A binder to this site on an SgcJ/EcaC family oxidoreductase from a Candidatus Dormibacteraeota bacterium had to cover a face of β-strands where aliphatic and aromatic side chains lie among charged ones. The problem was to bury the nonpolar surface without leaving a charge stranded. All structures and binding outcomes here were computed from a model of the interface, and none was measured.

Target sequence: MDWNAYLDAWNRHDGEAVASFFTEDGVYADHTLGARAEGREAIEAFVKDVEETASSDFKIEILDSFEAGDRYAAVGTFGGTHDRASSSPPMQATGKQFSVRFVSIGRLEGGKIKENTDYWNLAEMLTQIGLMPAPAGASS

Starting minibinder, 78 residues: MTEQEEIAADLKLVARALLKMKNPTPEMLEAVLEAIDYWLEALAAQGTWTPGEERAVRELRELRRRLERAYRRARRRQ

Predicted starting complex, target first:
């Protein structure tokens, strides 16, 4: 799996390119959002929705990764400017910058991604964009 | 198998692989700990568990304890 090319596709906001790294029946799940995209068409739409409903300038960086057999894990950051409105849930763009850590855990098949699941902290995101008060002591 | 059971199976495999690594980074250890915590919180909110989900909760809690110790060791090496 060419992880640099996959990351580059994400950072170009190119949903078709991202989807091409998956098997034809591949799954992209985001458990924080409760989203599940099955198949390349749905994966392309998911990537497009990140730009359209969260951030026009989002960027993903990988901090560490490993593969173990046909399984992988990666940890990175998802950052950008919250400059897009969402209708589900209804939320106006805040204009604030964010950077949240995420982990991706998944499975490969034939050199492509068969299944990918992301985990990240929604409260951390909402705190950074001003929609939630910071927990006591969290800033220290 | 439920969706939560499938996710737990992947989390367990990743956690076990990470625990076998010679020098796992604090960043990866912390991230996998957070993913386990997110999964455990979702199960708690669910309220009712299948027997497979109940086993996964117990297993992931044990792996979490081991990962926490590994995280502390990795932090001391920095």
């Amino acid at each position: 799996m060419d992880w640099n090319a996959y990351l580059d596709a994400w950072n170009r906001h190119d949903g078709e390119a991202v989807a091409s790294f998956f098997t034809e029946d591949g799954v992209y799940a985001d458990h924080t959002l409760g989203a599940r995209a099955e198949g390349r068409e749905a994966i392309e739409a998911f990537v497009k929705d990140v730009e359209e409903t969260a951030s026009s300038d989002f960027k993903i960086e990988i901090l560490d990764s490993f593969e173990a057999g046909d399984r992988y894990a990666a940890v990175g950051t998802f950052g950008g400017t919250h400059d897009r409105a969402s209708s589900s849930p209804p939320m106006q763009a805040t204009g604030k910058q964010f950077s949240v850590r995420f982990v991706s855990i998944g499975r490969l098949e034939g050199g492509k991604i068969k299944e990918n699941t992301d985990y990240w902290n929604l409260a951390e995101m909402l705190t950074q964009i001003g929609l939630m008060p910071a927990p006591a002591g969290a800033s220290s | 198998m439920t969706e939560q059971e499938e996710i737990a199976a992947d989390l367990k495999l990743v956690a076990r692989a990470l625990l076998k690594m010679k020098n796992p980074t604090p960043e990866m250890l912390e991230a996998v700990l957070e993913a386990i915590d997110y999964w455990l919180e979702a199960l708690a909110a669910q309220g009712t568990w299948t027997p497979g989900e109940e086993r996964a909760v117990r297993e992931l809690r044990e792996l979490r304890r081991r990962l926490e110790r590994a995280y502390r060791r990795a932090r001391r090496r920095q």

The starting design laid its first two helices across the strands. Each mutant was made from, and compared with, the current lead, initially this design.

By the model's reckoning, the D10N mutant was a weaker binder than the current lead. Asp10, in the binder's first helix, had formed a salt bridge with the target's Arg71 while lying near its Glu115. The mutant could not be placed reliably, suggesting that the bridge outweighed any repulsion.

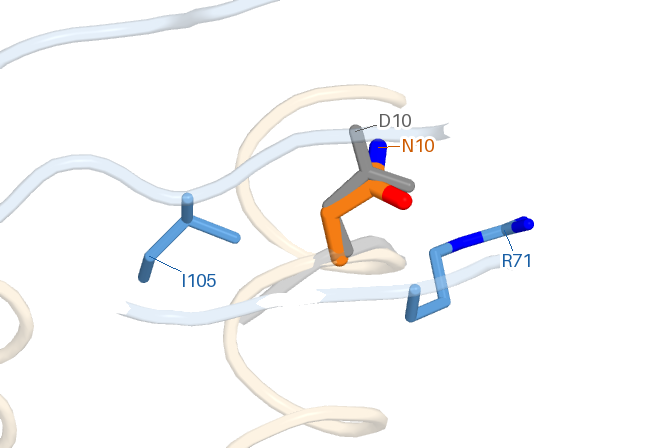
D10N overlaid on the earlier pose near Arg71 and Ile105, with the old side chain gray, the new one orange and target residues blue. Only one of the repeated predictions is pictured each time, with dashes for its possible hydrogen bonds; a bond that most other predictions lack is treated as absent in the text.

The predicted effect of M28E with Y38I was negative. In the second helix, Met28 had rested on the target's Asp64, Ser65, Phe66, Ala73 and Ala74, and Tyr38 on its Tyr119. No dependable pose emerged. A carboxylate beside Asp64 was a plausible liability, but the swaps were not separated.

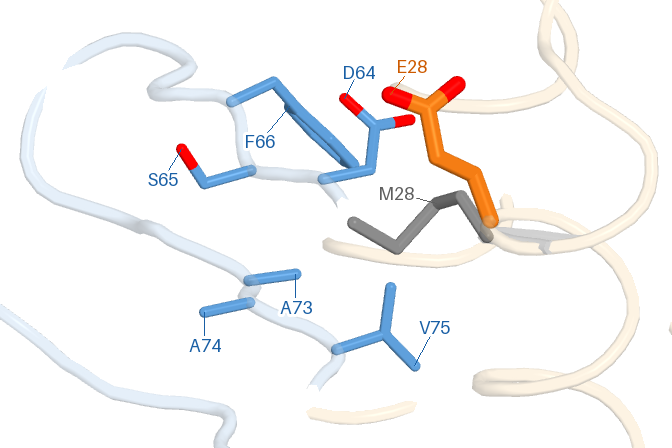
M28E overlaid on the earlier pose, with target residues Asp64 to Phe66 and Ala73 to Val75.

E34D with Y38S compared unfavorably with the current lead in predicted binding. Shortening Glu34 may have strained its salt bridge with the target's Arg101, while serine removed the ring that had met Tyr119. The placement was too uncertain to tell.

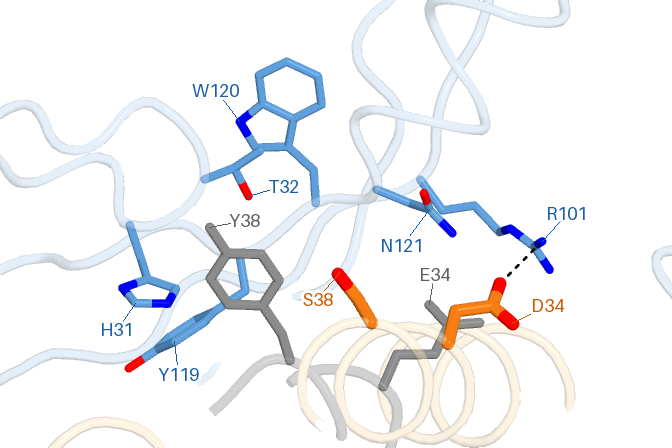
Y38S and E34D, with target residues including His31, Arg101 and Tyr119.

For D10N, A35L and Y38E together, the computed call was that binding went down. Ala35 and Tyr38 had both lain against the target's Tyr119, and Asp10 had paired with its Arg71. The pose was unresolved, and since D10N had been unfavorable alone, little could be inferred about the others.

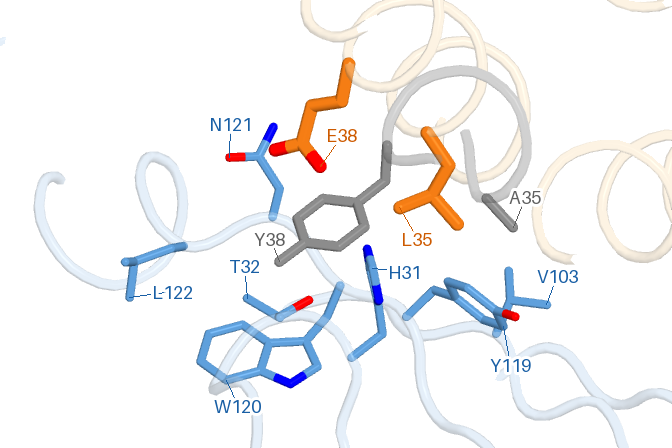
Y38E and A35L, with target residues including His31, Val103 and Tyr119.

The model rated the E3R and Y38S mutant a stronger binder, and it became the current lead. In the first helix, Arg3 gave up Glu3's salt bridge and only grazed the target's Arg36. Ser38 left Tyr119 for a marginal contact with the target's His31. The binder's Asp10 no longer sat close to Glu115, perhaps easing repulsion, but the contacts did not otherwise explain the gain.

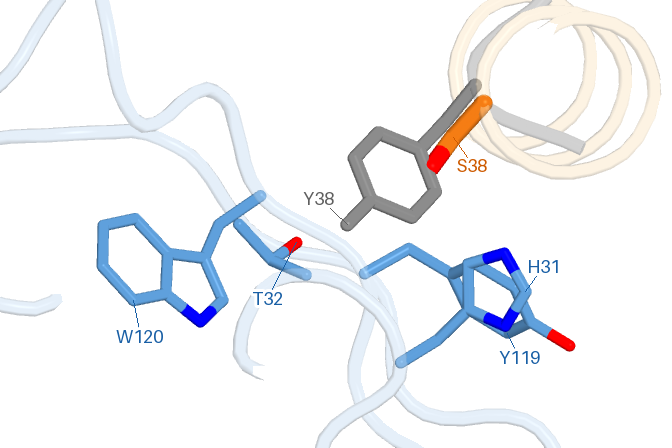
Y38S, with target residues His31, Thr32, Tyr119 and Trp120.

The reversion R3E had a strongly negative effect on predicted binding, and left no credible pose. Arg3 therefore mattered in the Ser38 background despite its faint contact with the target's Arg36. Glutamate may have been disfavored by the target's nearby Glu115.

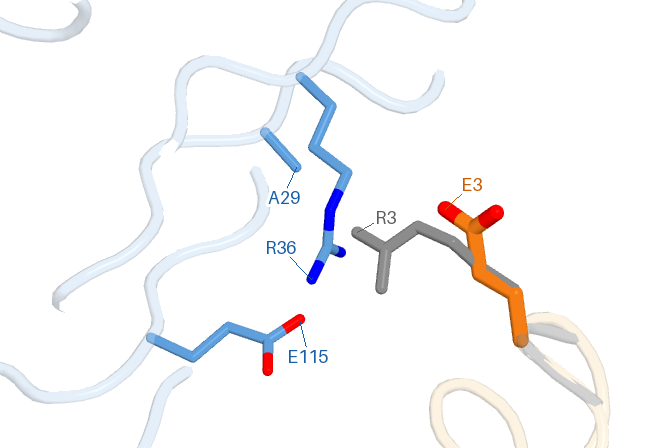
R3E overlaid on the earlier pose, with target residues Ala29, Arg36 and Glu115.

Against the current lead, P26V with M28S was predicted to bind far worse. Pro26, at the start of the second helix, had made no lasting contact, whereas Met28 spanned the target's Asp64 to Phe66 and Ala73 to Val75. The mutant had no settled position. Serine could hardly cover that patch, although losing proline might also have disturbed the helix.

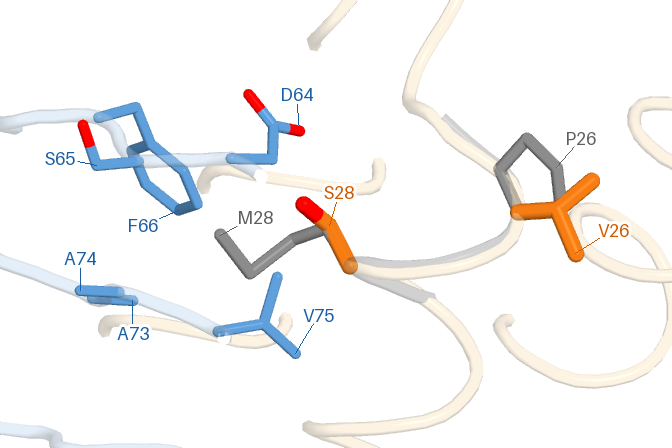
M28S and P26V overlaid on the earlier pose, with target residues including Asp64, Phe66 and Val75.

For M28E alone, predicted binding fell steeply. With no trustworthy pose, the cause could only be inferred: the swap put a negative charge beside the target's Asp64, on a patch that methionine had covered with a flexible, nonpolar chain.

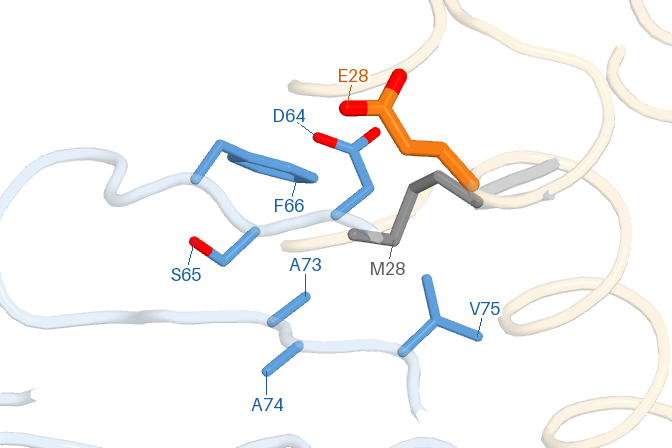
M28E overlaid on the earlier pose, with target residues including Asp64, Phe66 and Ala73.

In the model, E34L was a far stronger binder and was carried forward. Glu34's salt bridge with the target's Arg101 gave way to leucine packing against Trp120. The binder's Glu30 also lost its bridge to Arg101, while Asp10 gained packing on Arg71. Nonpolar contact with the indole apparently outweighed the ion pairs, which must compete with water.

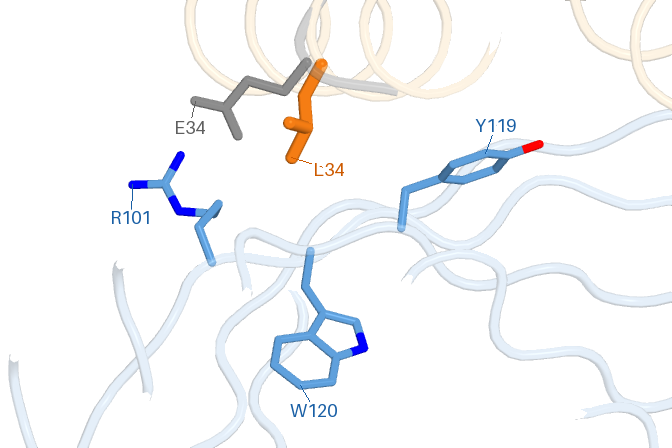
E34L, with target residues Arg101, Tyr119 and Trp120.

The computed effect of E27L was positive, making this mutant the current lead. Glu27, early in the second helix, had only brushed the target's Val75 and Arg101. Leucine settled against both and against Leu63, probably burying more nonpolar surface, although the binder's Thr25 lost packing on Asp64 and Met28 on Ala74.

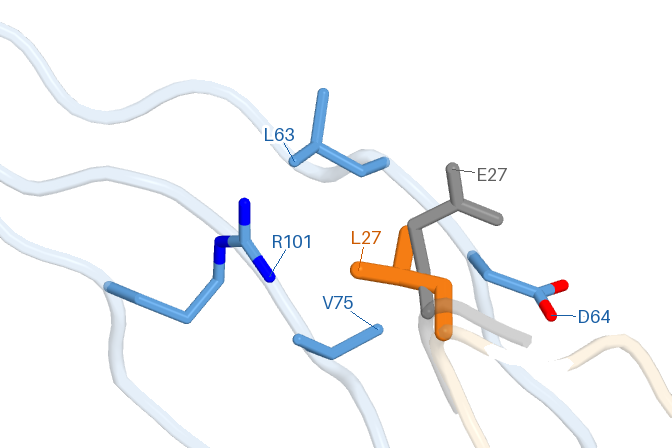
E27L, with target residues Leu63, Asp64, Val75 and Arg101.

M28K fell below the current lead in predicted binding. Lysine formed a salt bridge with the target's Asp64 and kept Phe66, but gave up methionine's contacts with Ser65, Ala73 and Val75. The binder's Glu30 regained its bridge and Val32 reached Phe66, yet these gains seemingly did not repay the lost coverage.

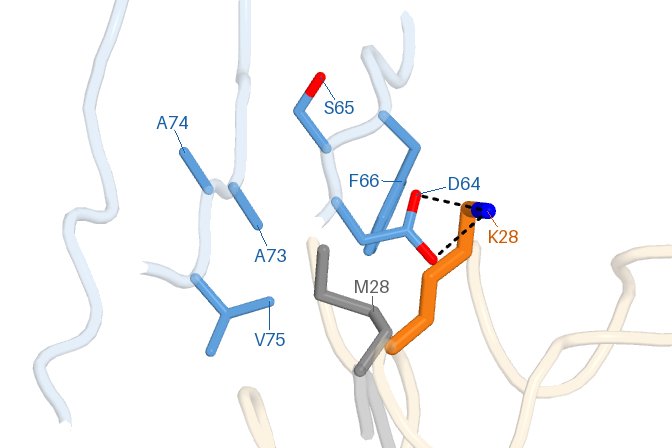
M28K, with target residues including Asp64, Phe66, Ala73 and Val75.

For I7Y, L13Q and L27Y, the computed call was flat, and the current lead stood. Where Ile7 had skimmed the target's Tyr119, tyrosine reached Ala29, His31 and Thr117 and hydrogen-bonded to Arg36. Gln13 kept leucine's packing on Arg71 and added a hydrogen bond. Tyr27 held Leu63 but lost Val75 and Arg101, so gains and losses may have cancelled.

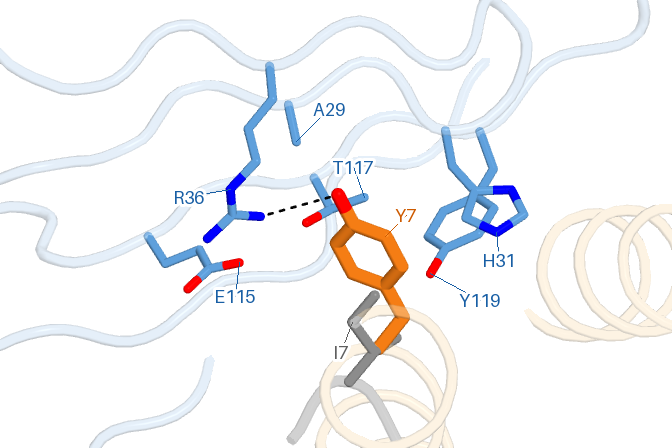
I7Y, with target residues including Ala29, His31, Arg36 and Thr117.

The model judged E30I with A31P a much weaker binder. Glu30 had been at the edge of the target's Arg101, and Ala31 had sat on Val75 and Val103. No reliable complex was obtained. Proline, lacking a backbone NH, probably distorted the second helix, though it was not tested alone.

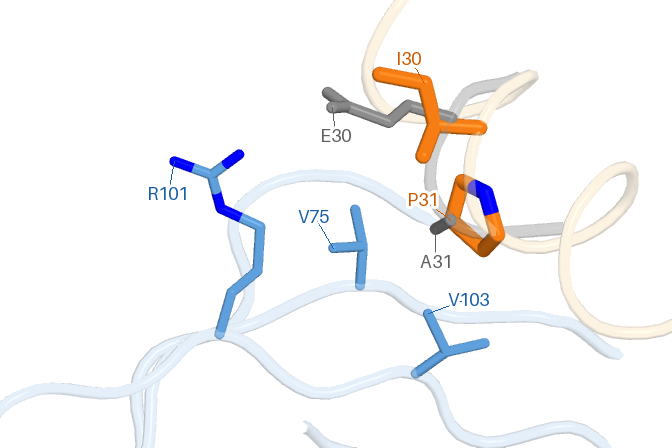
A31P and E30I, with target residues Val75, Arg101 and Val103.

The combined effect of I7L, M28K and A31G on predicted binding was positive, and all three entered the current lead. Leu7 traded a slight contact with the target's Tyr119 for packing on Thr117. Lys28 again paired with Asp64 and lay on Phe66, while Gly31 loosened alanine's contact with Val75 and Val103. Because M28K alone had been unfavorable, the gain presumably required I7L, A31G or both. Removing the methyl may have let the helix settle differently.

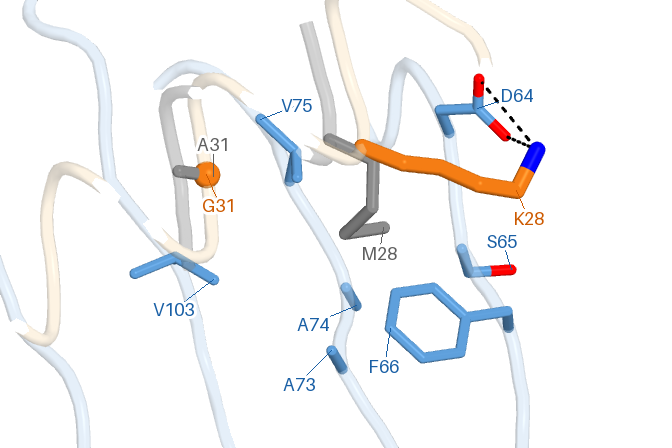
M28K and A31G, with target residues including Asp64, Phe66, Val75 and Val103.

R3W was about equivalent to the current lead in predicted binding and was not retained. Arg3 by then bridged to the target's Glu115 while lying against the like-charged Arg36. Tryptophan lost the bridge but packed on Ala29, His31 and Arg36, suggesting that a large neutral surface could substitute for the charge.

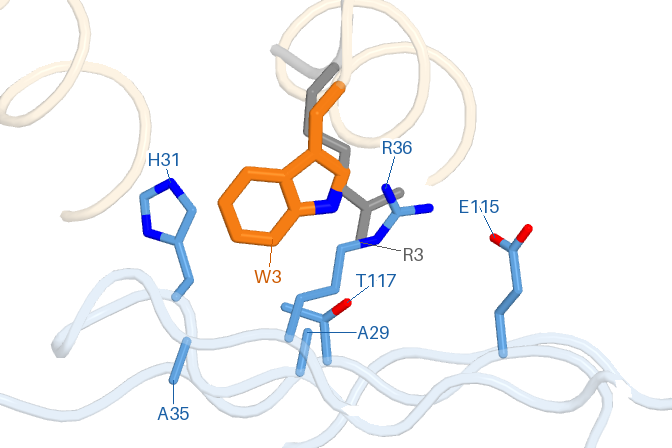
R3W, with target residues including Ala29, His31, Arg36 and Glu115.

With L13I and E30M, computed binding stayed level, and neither swap was kept. Ile13 lay along the target's Arg71 as leucine had. Met30 replaced glutamate's salt bridge to Arg101 with packing on the same residue, an apparently even exchange.

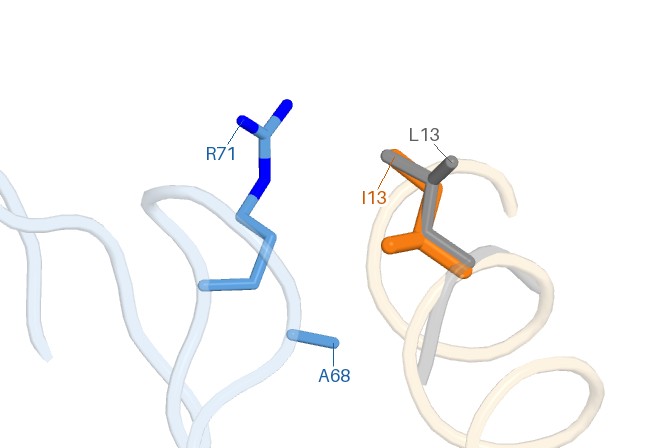
L13I, with target residues Ala68 and Arg71.

By the model's estimate, L18F was a far weaker binder than the current lead. Position 18, in the first helix, still touched the target's Phe66, and the binder's Ala17 gained contact with it, but Val14, Lys28 and Val32 all lost theirs. The larger ring seemed to break up a cluster shared by both helices.

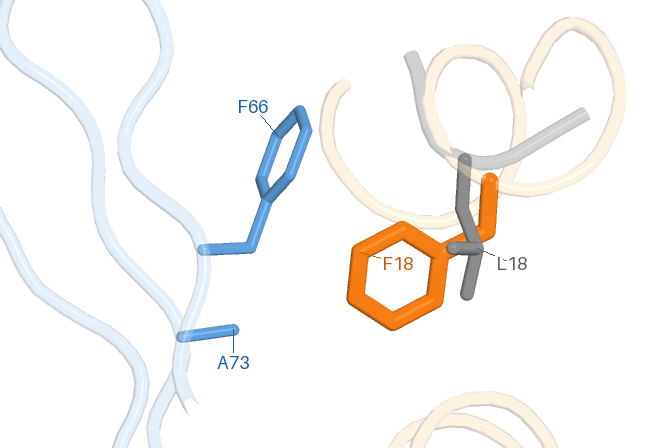
L18F, with target residues Phe66 and Ala73.

The predicted effect of L11I, L18G and L27G was negative. Ile11 preserved leucine's contact with the target's Tyr119. However, Gly18 scarcely reached Phe66, and Gly27 left Leu63 and only grazed Asp64 and Val75. Lost packing and the low helix propensity of glycine could both have contributed.

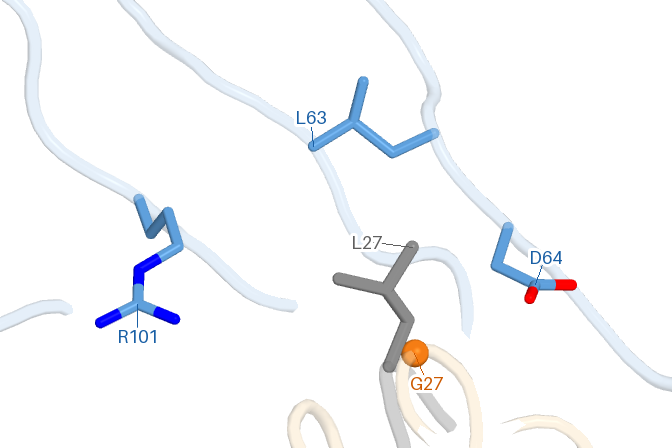
L27G, with target residues Leu63, Asp64 and Arg101.

E30H, V32I and L34I together compared poorly with the current lead in modelled binding. His30 lacked glutamate's bridge to the target's Arg101, and Ile32 stayed on Phe66. Leu34 had been nestled among the target's Arg101, Phe102, Val103 and Trp120, whereas β-branched isoleucine missed Phe102 and Trp120. That loss was a plausible cause, though not an isolated one.

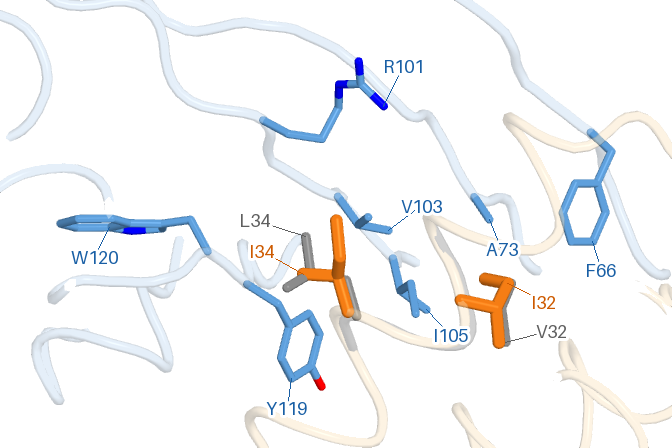
L34I and V32I, with target residues including Phe66, Arg101, Val103 and Trp120.

The best design overall carried E3R, I7L, E27L, M28K, A31G, E34L and Y38S. It had a confidently modelled interface and was predicted to bind far better than the start.

Final sequence: MTRQEELAADLKLVARALLKMKNPTPLKLEGVLLAIDSWLEALAAQGTWTPGEERAVRELRELRRRLERAYRRARRRQ

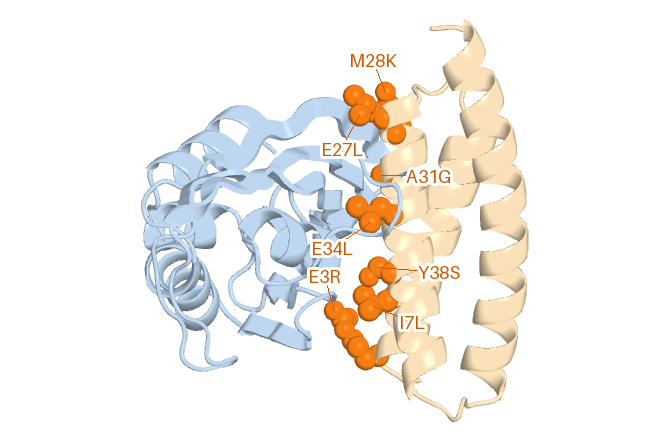
The final complex, with the target pale blue, the binder pale orange and side chains differing from the start as orange spheres.

The predictions favored nonpolar packing along the strands, above all leucine at binder position 34 against the target's Trp120 and at 27 against its Leu63. Around the target's Phe66, they favored leucine at 18, supported by Val14, Met21 and Val32 of the binder. Position 28 suited a long side chain: methionine was preferred in direct comparison, and lysine, paired with the target's Asp64, gave a gain only alongside Leu7 and Gly31.

Toward the edge, the predictions favored aspartate at 10 opposite the target's Arg71, and arginine or tryptophan at 3 near its Arg36 and Glu115. Positions 13 and 30 appeared more tolerant. The clearest things to avoid were glutamate at 3, 27, 28 or 34, asparagine at 10 and phenylalanine at 18. Serine at 28, proline at 31, isoleucine at 34 and glycine at 18 or 27 were also suspect, although each was seen only in combination.